# Designing a minibinder for a DUF722 domain-containing protein

The target is a DUF722 domain-containing protein.

Target sequence: MSKRLTKAQFQYIEDELRHYHETKNEMERLRLNVITGSIYREHVDENIGGSSSGGISNQVEQRTLLLDMDQQINRMKQLISAIDKTISNLNDEEKQLIHFRYWDRSKPTWTWIAIKLNMSESTAKRKRKVIVYEVARRLGY

Starting binder sequence: PTFEELRNSPELLERFVEDVVDDFMALDAEENFRETLRFFAGTSIADEVEEILRELLVAPDEELEALEERLYRVVKAYLEQ

In silico complex, binder last:
Amino acid sequence: MSKRLTKAQFQYIEDELRHYHETKNEMERLRLNVITGSIYREHVDENIGGSSSGGISNQVEQRTLLLDMDQQINRMKQLISAIDKTISNLNDEEKQLIHFRYWDRSKPTWTWIAIKLNMSESTAKRKRKVIVYEVARRLGY
Amino acid sequence: PTFEELRNSPELLERFVEDVVDDFMALDAEENFRETLRFFAGTSIADEVEEILRELLVAPDEELEALEERLYRVVKAYLEQ
């Protein structure tokens, strides 16, 4: 049983829907950086024997950065998975709604979307609300 | 929906009001504000509806149910005239 989302939660999910494709691209870039950073960290660890006091502080900073990047990747995976699963359950009309609402560069009005999809504006906005709530549910909200 | 449809279905009115409030939580709240004002334009409740909608724009989450109920009562009373 889900209760009404907070404004922050609703707006966060809409914003993540708008940036869905960018999030996928950024996730791939960060995955590459984590792999490269892991290799670099092993290289630095092999050199630690020569200068330990300054290296200890530097290692902590490097480890913290790599952990933060890994946490971001995991969050991005969870978000992408929730959106993908939500979209997979939509019919073609609802998929077009999501495309026009969040991914079309022209940012069409609700009036245009409603006409294009042969539905009322209120129906279109309600379908948008249901989709946002389903993403929220899959994220644990 | 039309005023006639809302007058004839308490369930549709409840859903309409809920959807209006939920649309104010969305990133397109300003557009929804203008559209809702247009829907009630020319009615005797237009100014009172506008007041409620302006409060919705800035309300903390715990006030949304009270504002929703207030909007429902204003519209229902208008429809029953």
């Amino acid at each position: 049983m889900s209760k009404r989302l907070t404004k922050a939660q609703f707006q966060y999910i809409e914003d993540e829907l708008r940036h869905y494709h960018e999030t996928k691209n950024e996730m791939e870039r960060l995955r590459l950086n984590v792999i490269t950073g892991s290799i670099y960290r092993e290289h630095v660890d092999e050199n630690i024997g020569g200068s330990s006091s300054g290296g200890i502080s530097n290692q902590v900073e490097q480890r913290t950065l790599l952990l933060d990047m890994d946490q971001q990747i995991n969050r991005m995976k969870q978000l992408i998975s929730a959106i993908d699963k939500t979209i997979s359950n939509l019919n073609d009309e609802e998929k077009q709604l999501i495309h026009f609402r969040y991914w079309d560069r022209s940012k069409p009005t609700w009036t245009w979307i409603a006409i294009k999809l042969n539905m009322s504006e209120s129906t279109a906005k309600r379908k948008r609300k249901v989709i946002v709530y389903e993403v929220a549910r899959r994220l644990g909200y | 929906p039309t005023f006639e449809e809302l007058r004839n279905s308490p369930e549709l009115l409840e859903r309409f009001v809920e959807d209006v409030v939920d649309d104010f939580m969305a990133l397109d709240a300003e557009e929804n504000f203008r559209e809702t004002l247009r829907f009630f334009a020319g009615t005797s409740i237009a100014d009172e509806v506008e007041e409620i909608l302006r409060e919705l724009l800035v309300a903390p989450d715990e006030e949304l149910e009270a504002l929703e109920e207030r909007l429902y009562r204003v519209v229902k009373a208008y429809l029953e005239q």

Every structure and effect on binding here is a computed prediction, a reasonable guess rather than a measurement.

## Helix 2 and its neighbors

Is binding diminished in the variant carrying E31V and V58A? Yes, sharply, in the prediction. Binder Glu31 in helix 3 only grazes target Trp110, and Val58 in helix 4 has no regular contact. With both mutations the binder has no reliable placement, which such sparse contacts don't explain.

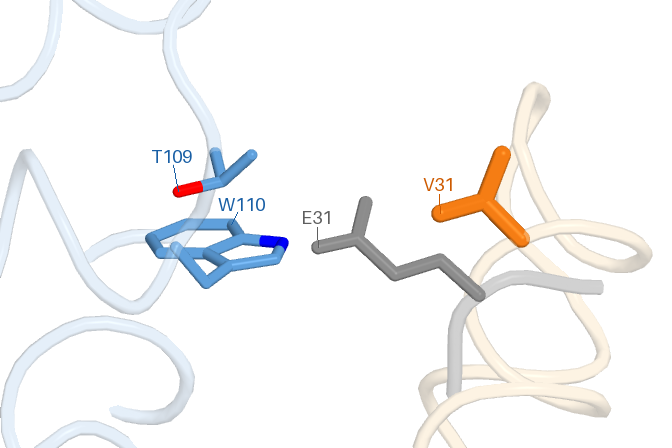
E31V near target Thr109 and Trp110, with the old side chain in gray, the new one in orange and target residues in blue. Here and below, any dashes link polar atoms that lie close in one sampled model; the description keeps to bonds found in a majority of the models.

Do D22N and L64M raise binding? They don't; predicted binding falls steeply, and the docking becomes uncertain. Binder Asp22 in helix 2 forms salt bridges with target Arg4 and Lys129, while Leu64 in helix 5 just brushes Arg4. Losing the charge between two basic residues is a plausible cause, though the mutations aren't separated.

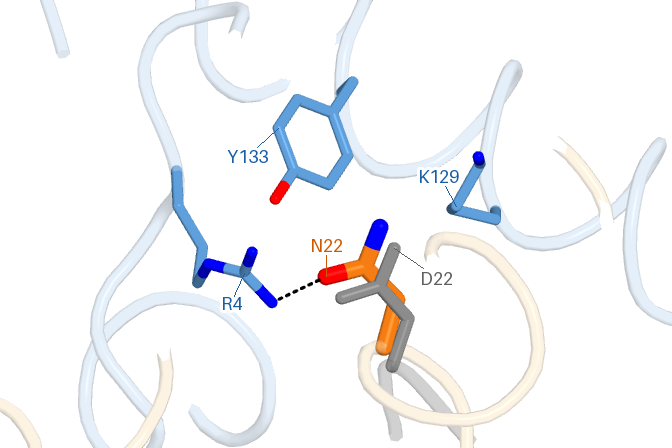
D22N beside target Arg4, Lys129 and Tyr133.

Is R15Q positive, negative or null for affinity? Most likely null, by the prediction. Binder Arg15 in helix 2 rests against target Arg126 despite their shared charge. Glutamine keeps the contact without the repulsion, but that apparently isn't enough to matter. The starting design remains the baseline.

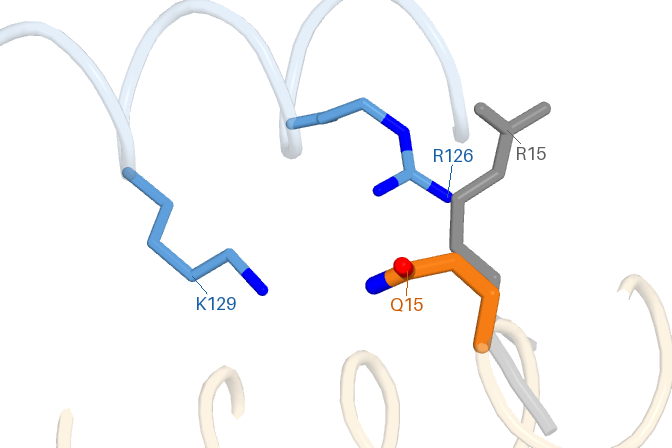
R15Q near target Arg126 and Lys129.

True or false: together, R15D, D19W and D28Q change binding very little? False; predicted binding deteriorates badly, and no dependable complex emerges. Binder Asp15 might complement target Arg126, but the other mutations remove well-paired acids. Asp19 in helix 2 bridges to target Arg126 and Lys129, and loop residue Asp28 to Arg101 and Arg128. Either loss could be costly.

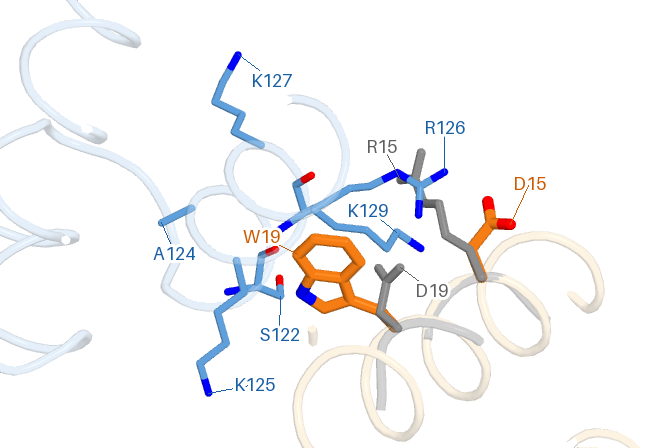
R15D and D19W laid onto the earlier design's pose, near target Lys125, Arg126 and Lys129.

## The central loop and flanking helices

Would the variant with R15M and L27Q be preferred over the baseline? Yes, it is predicted to bind better and becomes the new baseline. Binder Met15 lies against target Arg126 without a competing charge. In the loop, Leu27 had been pressed against a polar patch: target Gln11, Glu14, Asp15 and Arg18.

Gln27 keeps the backbone hydrogen bond to Glu14 and adds hydrogen bonds to Asp15, Arg18 and the Gln11 backbone, although binder Asp28 stops packing on target Arg101. An amide suits this patch because it both donates and accepts hydrogen bonds. That may explain the gain, but Met15 could contribute.

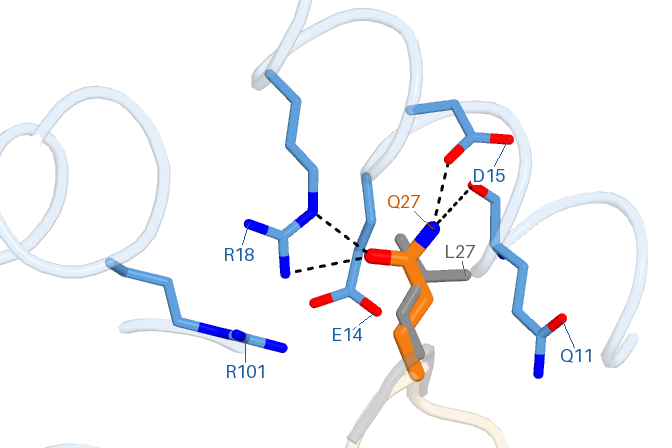
L27Q among target Gln11, Glu14, Asp15 and Arg18.

Is binding diminished by D28S, N32S and E68Y? Yes, the predicted loss is large, and the binder's position becomes unclear. Binder Asp28 bridges to target Arg101 and Arg128 and hydrogen-bonds to Trp110. Asn32 in helix 3 hydrogen-bonds to target Lys125, and Glu68 in helix 5 pairs with Arg4. Removing two charges and shortening a polar side chain puts all three sites at risk.

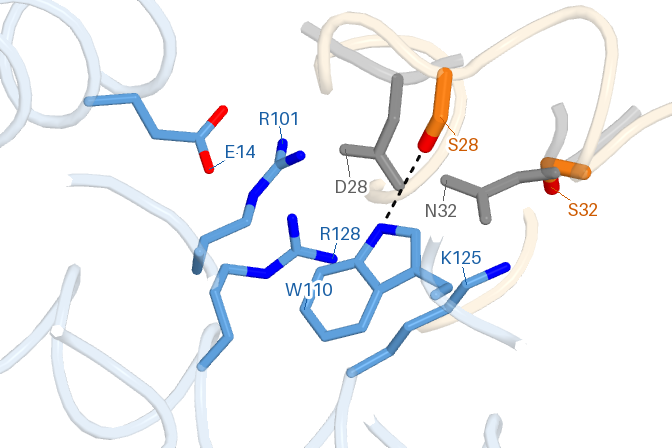
D28S and N32S near target Arg101, Trp110, Lys125 and Arg128.

Does E35D raise binding? It does, in the prediction, and Asp35 joins the baseline. Both acids at this helix 3 position form a salt bridge with target Lys125 while sitting near the like-charged Glu121. The shorter side chain may hold its charge more favorably, but the unchanged contacts offer no explanation.

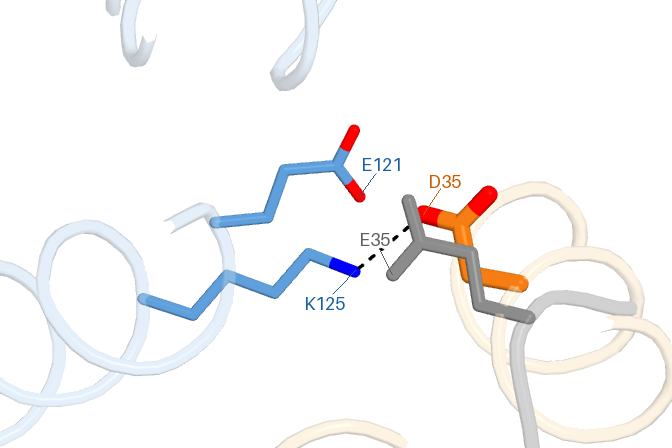
E35D beside target Glu121 and Lys125.

Is M25L positive, negative or null for affinity? Most likely positive, as modelled, so Leu25 is carried forward. Binder Met25 in helix 2 nestles against target Thr6, Lys7 and Phe10. Leucine trades Thr6 for Arg4 and keeps the backbone hydrogen bond to Gln11. Its branched, less flexible shape may better fit the aromatic ring and the hydrocarbon stems of the basic residues.

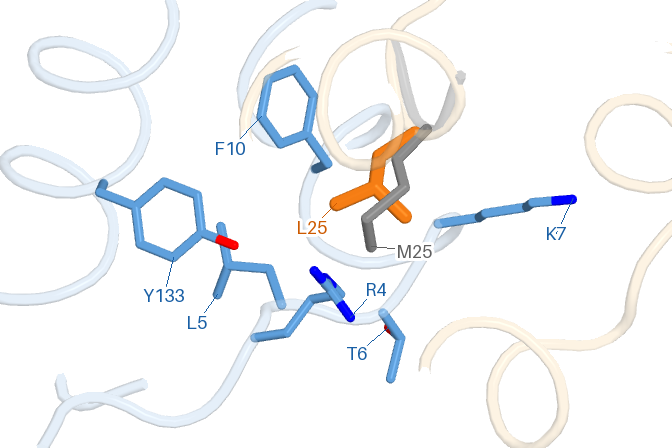
M25L among target Arg4, Thr6, Lys7 and Phe10.

True or false: D22N, Q27G and E31Y together change binding very little? False; predicted binding is much worse, with no trustworthy arrangement of the two proteins. The binder gives up Asp22's charge and Gln27's hydrogen-bonding side chain. It also loses Glu31, which in this baseline lies against target Thr109 and Trp110 and hydrogen-bonds to the Trp110 backbone. Any of these could be responsible.

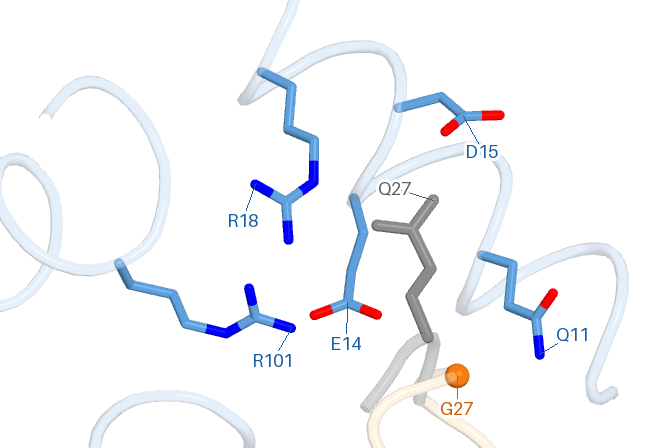
Q27G laid onto the earlier design's pose, near target Gln11, Glu14, Asp15 and Arg18.

Would a variant with E31Y and L64Q be preferred? No, the baseline is expected to bind far better. Binder Tyr31 packs against target Trp110 and Lys125 and hydrogen-bonds to Thr111 and Glu121, while Gln64 only skims Arg4 and Lys7. But Glu31's contacts with Thr109 and the Trp110 backbone are gone, and binder Asp23 stops packing on target Lys125. The new contacts may not compensate for those displaced.

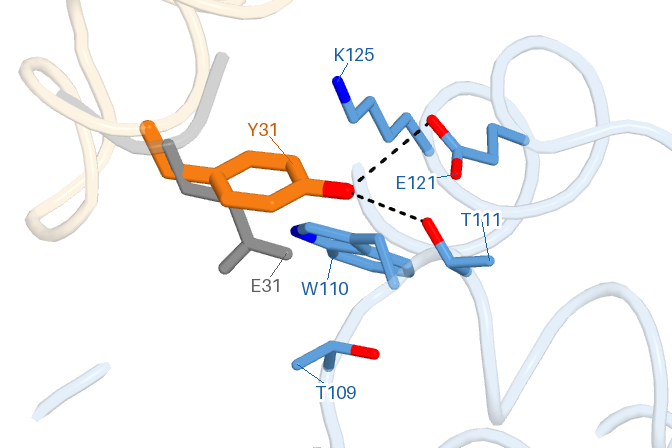
E31Y near target Thr109, Trp110, Thr111, Glu121 and Lys125.

Is binding diminished by L25A, A26E and E65K? Yes, it is predicted to drop a long way. Binder Ala25 retains only target Lys7, losing Arg4, Phe10 and the backbone bond to Gln11. Glu26 in the loop gains a salt bridge with target Arg128, and position 65 in helix 5 still only grazes Arg4.

Binder Gln27 also loses its hold on target Gln11, and Asp23 its packing on Lys125. Shrinking residue 25 may loosen this whole stretch, though the other mutations could share the blame.

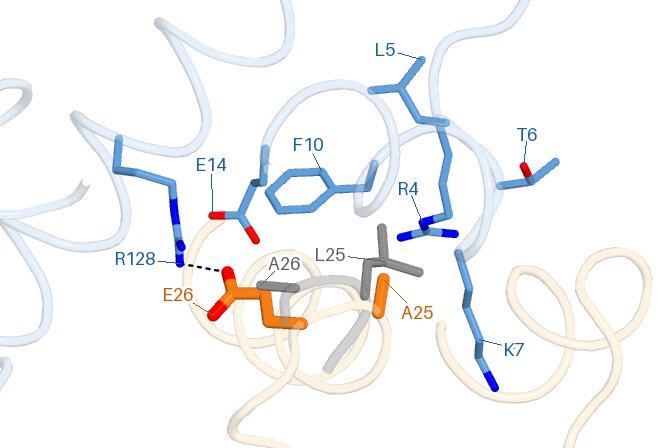
L25A and A26E near target Arg4, Lys7, Phe10 and Arg128.

Does D28Q alone raise binding? It doesn't; it lowers predicted binding drastically and leaves the docking unresolved. Binder Asp28 pairs with target Arg101 and Arg128, hydrogen-bonds to Trp110 and tolerates nearby Glu14. Glutamine is longer and cannot form salt bridges, so charge, fit or both appear essential. This mutation could account for the earlier triple variant that contained it.

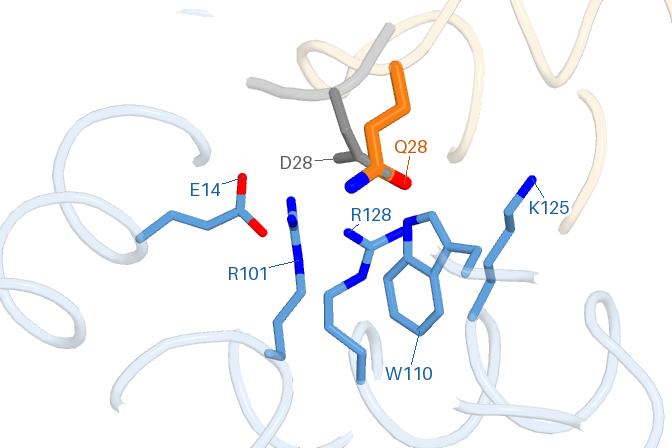
D28Q among target Glu14, Arg101, Trp110 and Arg128.

Is R38L positive, negative or null for affinity? Most likely null, in the prediction, and the baseline keeps Arg38. This helix 3 residue forms a salt bridge with target Glu121, whereas leucine makes no lasting contact. The bridge seems dispensable, perhaps because water competes for it.

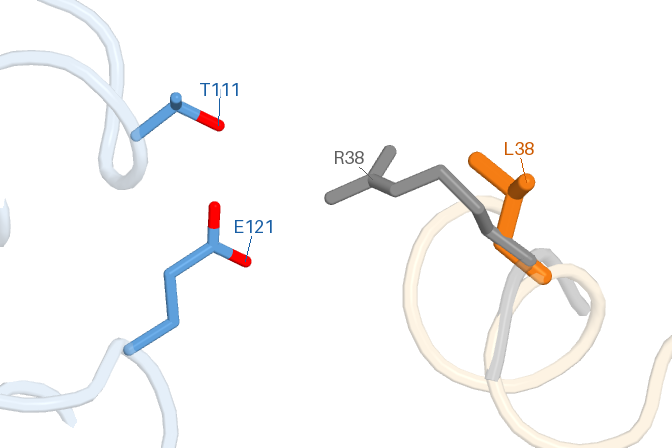
R38L near target Thr111 and Glu121.

True or false: D28E, L56K and L57V together change binding very little? False; predicted binding deteriorates severely, and the binder finds no convincing placement. Glu28 keeps the charge that faces target Arg101 and Arg128 but adds a carbon, which may misplace it. Binder Leu56 and Leu57 in helix 4 hardly reach target Lys7, yet replacing them could disturb the binder's own fold.

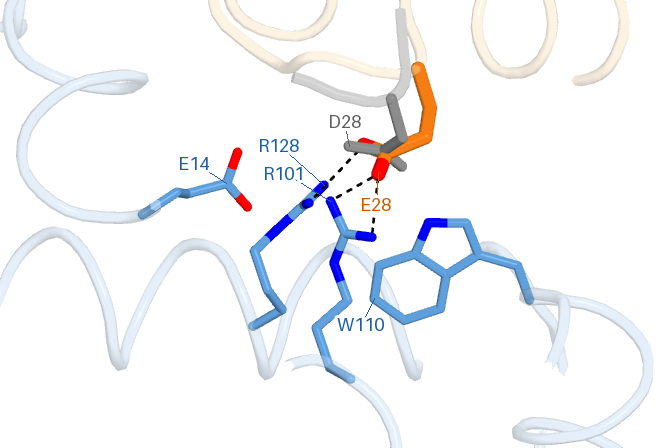
D28E among target Glu14, Arg101, Trp110 and Arg128.

## Around the target's N-terminus and Trp110

Would the variant with P1L, E18R and L64Y be preferred? Yes, it is predicted to bind better, and all three mutations enter the baseline. Binder Tyr64 packs against target Arg4 and Lys7, where leucine only brushed Arg4. Arg18 in helix 2 also settles against Arg4 despite the like charge, replacing a glutamate that scarcely reached Arg4 or Lys129. Leu1 loses proline's faint touch on target Ser122.

Aromatic rings sit well against basic side chains, so added packing is a reasonable explanation, though no single mutation can take the credit.

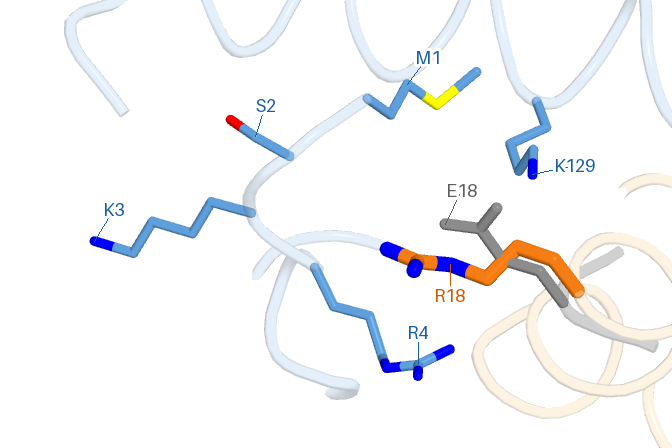
E18R near target Lys3, Arg4 and Lys129.

Is binding diminished by E31M, N32E and A59Q? Yes, greatly, according to the prediction. Binder Glu32 turns a hydrogen bond with target Lys125 into a salt bridge, loop residue 59 keeps its backbone bond to Lys7, and Tyr64 gains a hydrogen bond to Lys7.

However, binder Met31 lets go of target Thr109 and Trp110, Asp28 stops packing on Arg101, and Arg38 loses its bridge to Glu121. Weaker anchoring around Trp110 may outweigh the gains.

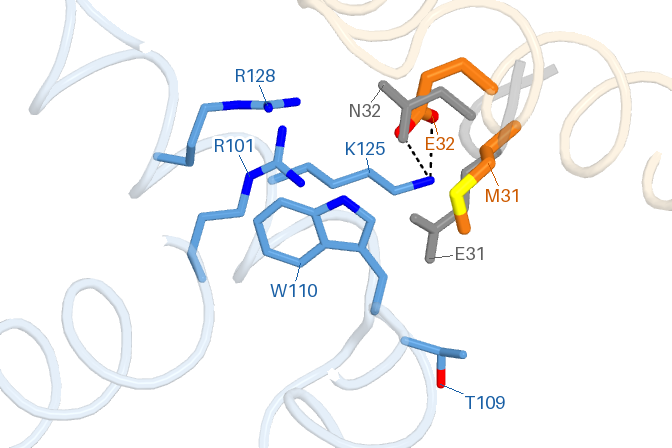
E31M and N32E near target Thr109, Trp110 and Lys125.

Do M15Y, Q27S and A59Y raise binding? They don't; predicted binding is flat, and the baseline stands. Binder Ser27 still hydrogen-bonds to target Glu14 and Arg18, though no longer to Asp15 or the Gln11 backbone. Tyr15 loses methionine's now marginal contact with target Arg126.

Binder Tyr59 preserves the backbone bond to target Lys7, while Asp61 and Tyr64 add contacts there. A smaller polar residue may suffice at position 27, or the Lys7 contacts may offset a loss.

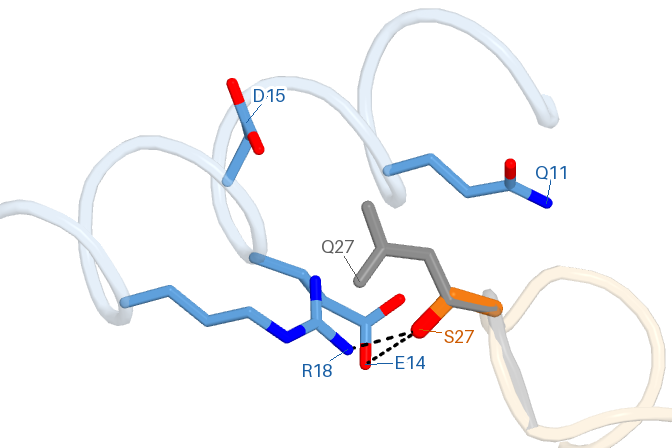
Q27S among target Gln11, Glu14, Asp15 and Arg18.

## Facing the target's Ser122 and Lys129

Is L1Q positive, negative or null for affinity? Most likely null, as computed, so Leu1 stays. The binder's first residue goes from no regular contact to a glancing one with target Ser122, probably too peripheral to matter.

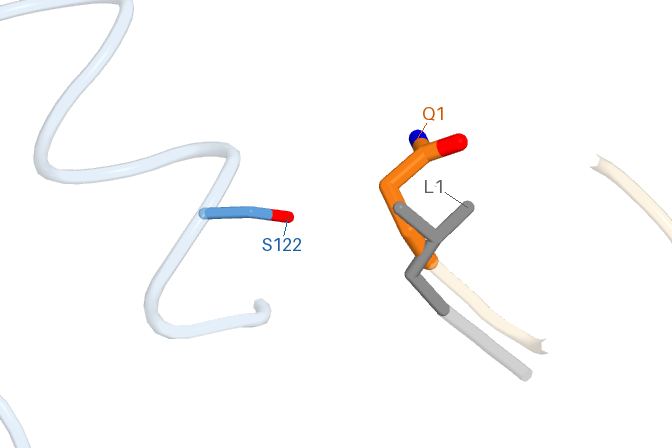
L1Q near target Ser122.

True or false: D19I changes binding very little? False; predicted binding deteriorates steeply. Binder Asp19 forms a salt bridge with target Lys129, while isoleucine merely leans on Arg126. Farther away, binder Asp28 stops packing on target Arg101, and Glu31 loses Thr109 and its bond to the Trp110 backbone. Asp19 may therefore help position the whole binder, consistent with the earlier loss in the variant containing D19W.

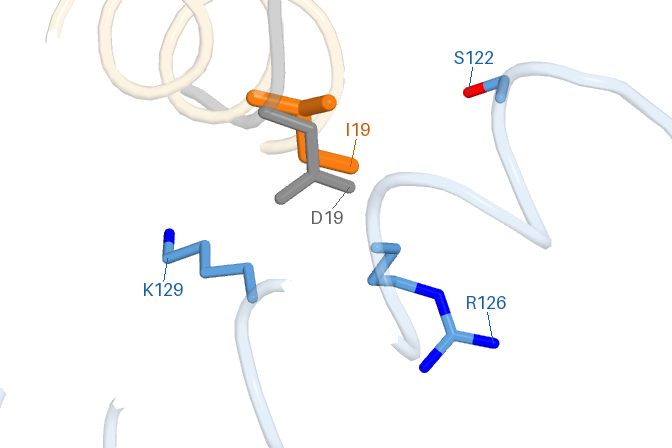
D19I near target Ser122, Arg126 and Lys129.

## What the target wants

The best design carries P1L, R15M, E18R, M25L, L27Q, E35D and L64Y. It is predicted to bind far better than the starting design, with a confidently modelled interface.

Final binder sequence: LTFEELRNSPELLEMFVRDVVDDFLAQDAEENFRDTLRFFAGTSIADEVEEILRELLVAPDEEYEALEERLYRVVKAYLEQ

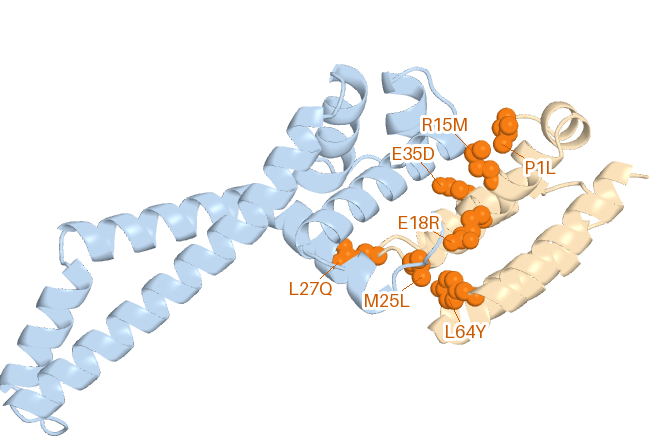
The final complex, with the target in pale blue, the binder in pale orange and side chains that differ from the start as orange spheres.

The predictions favor well-placed acids against this largely basic surface. The clearest cases are binder Asp28, facing target Arg101 and Arg128, and Asp19, facing Lys129. Aspartate is also preferred to glutamate at position 35, opposite target Lys125. Binder Asp22, bridging target Arg4 and Lys129, and Glu31, beside Trp110, look worth keeping, although they are only ever replaced alongside other residues.

Among the uncharged contacts, the predictions favor leucine at binder position 25 against target Phe10. With less certainty, they favor a hydrogen-bonding side chain at 27 for the patch around target Glu14 and Arg18, and tyrosine at 64 against Arg4 and Lys7. Binder positions 1, 15 and 38 appear tolerant.

The modelled results argue against neutralizing Asp19 or Asp28 and, more tentatively, against lengthening Asp28 or shrinking Leu25. They also discourage trading established packing and backbone hydrogen bonds for a new salt bridge.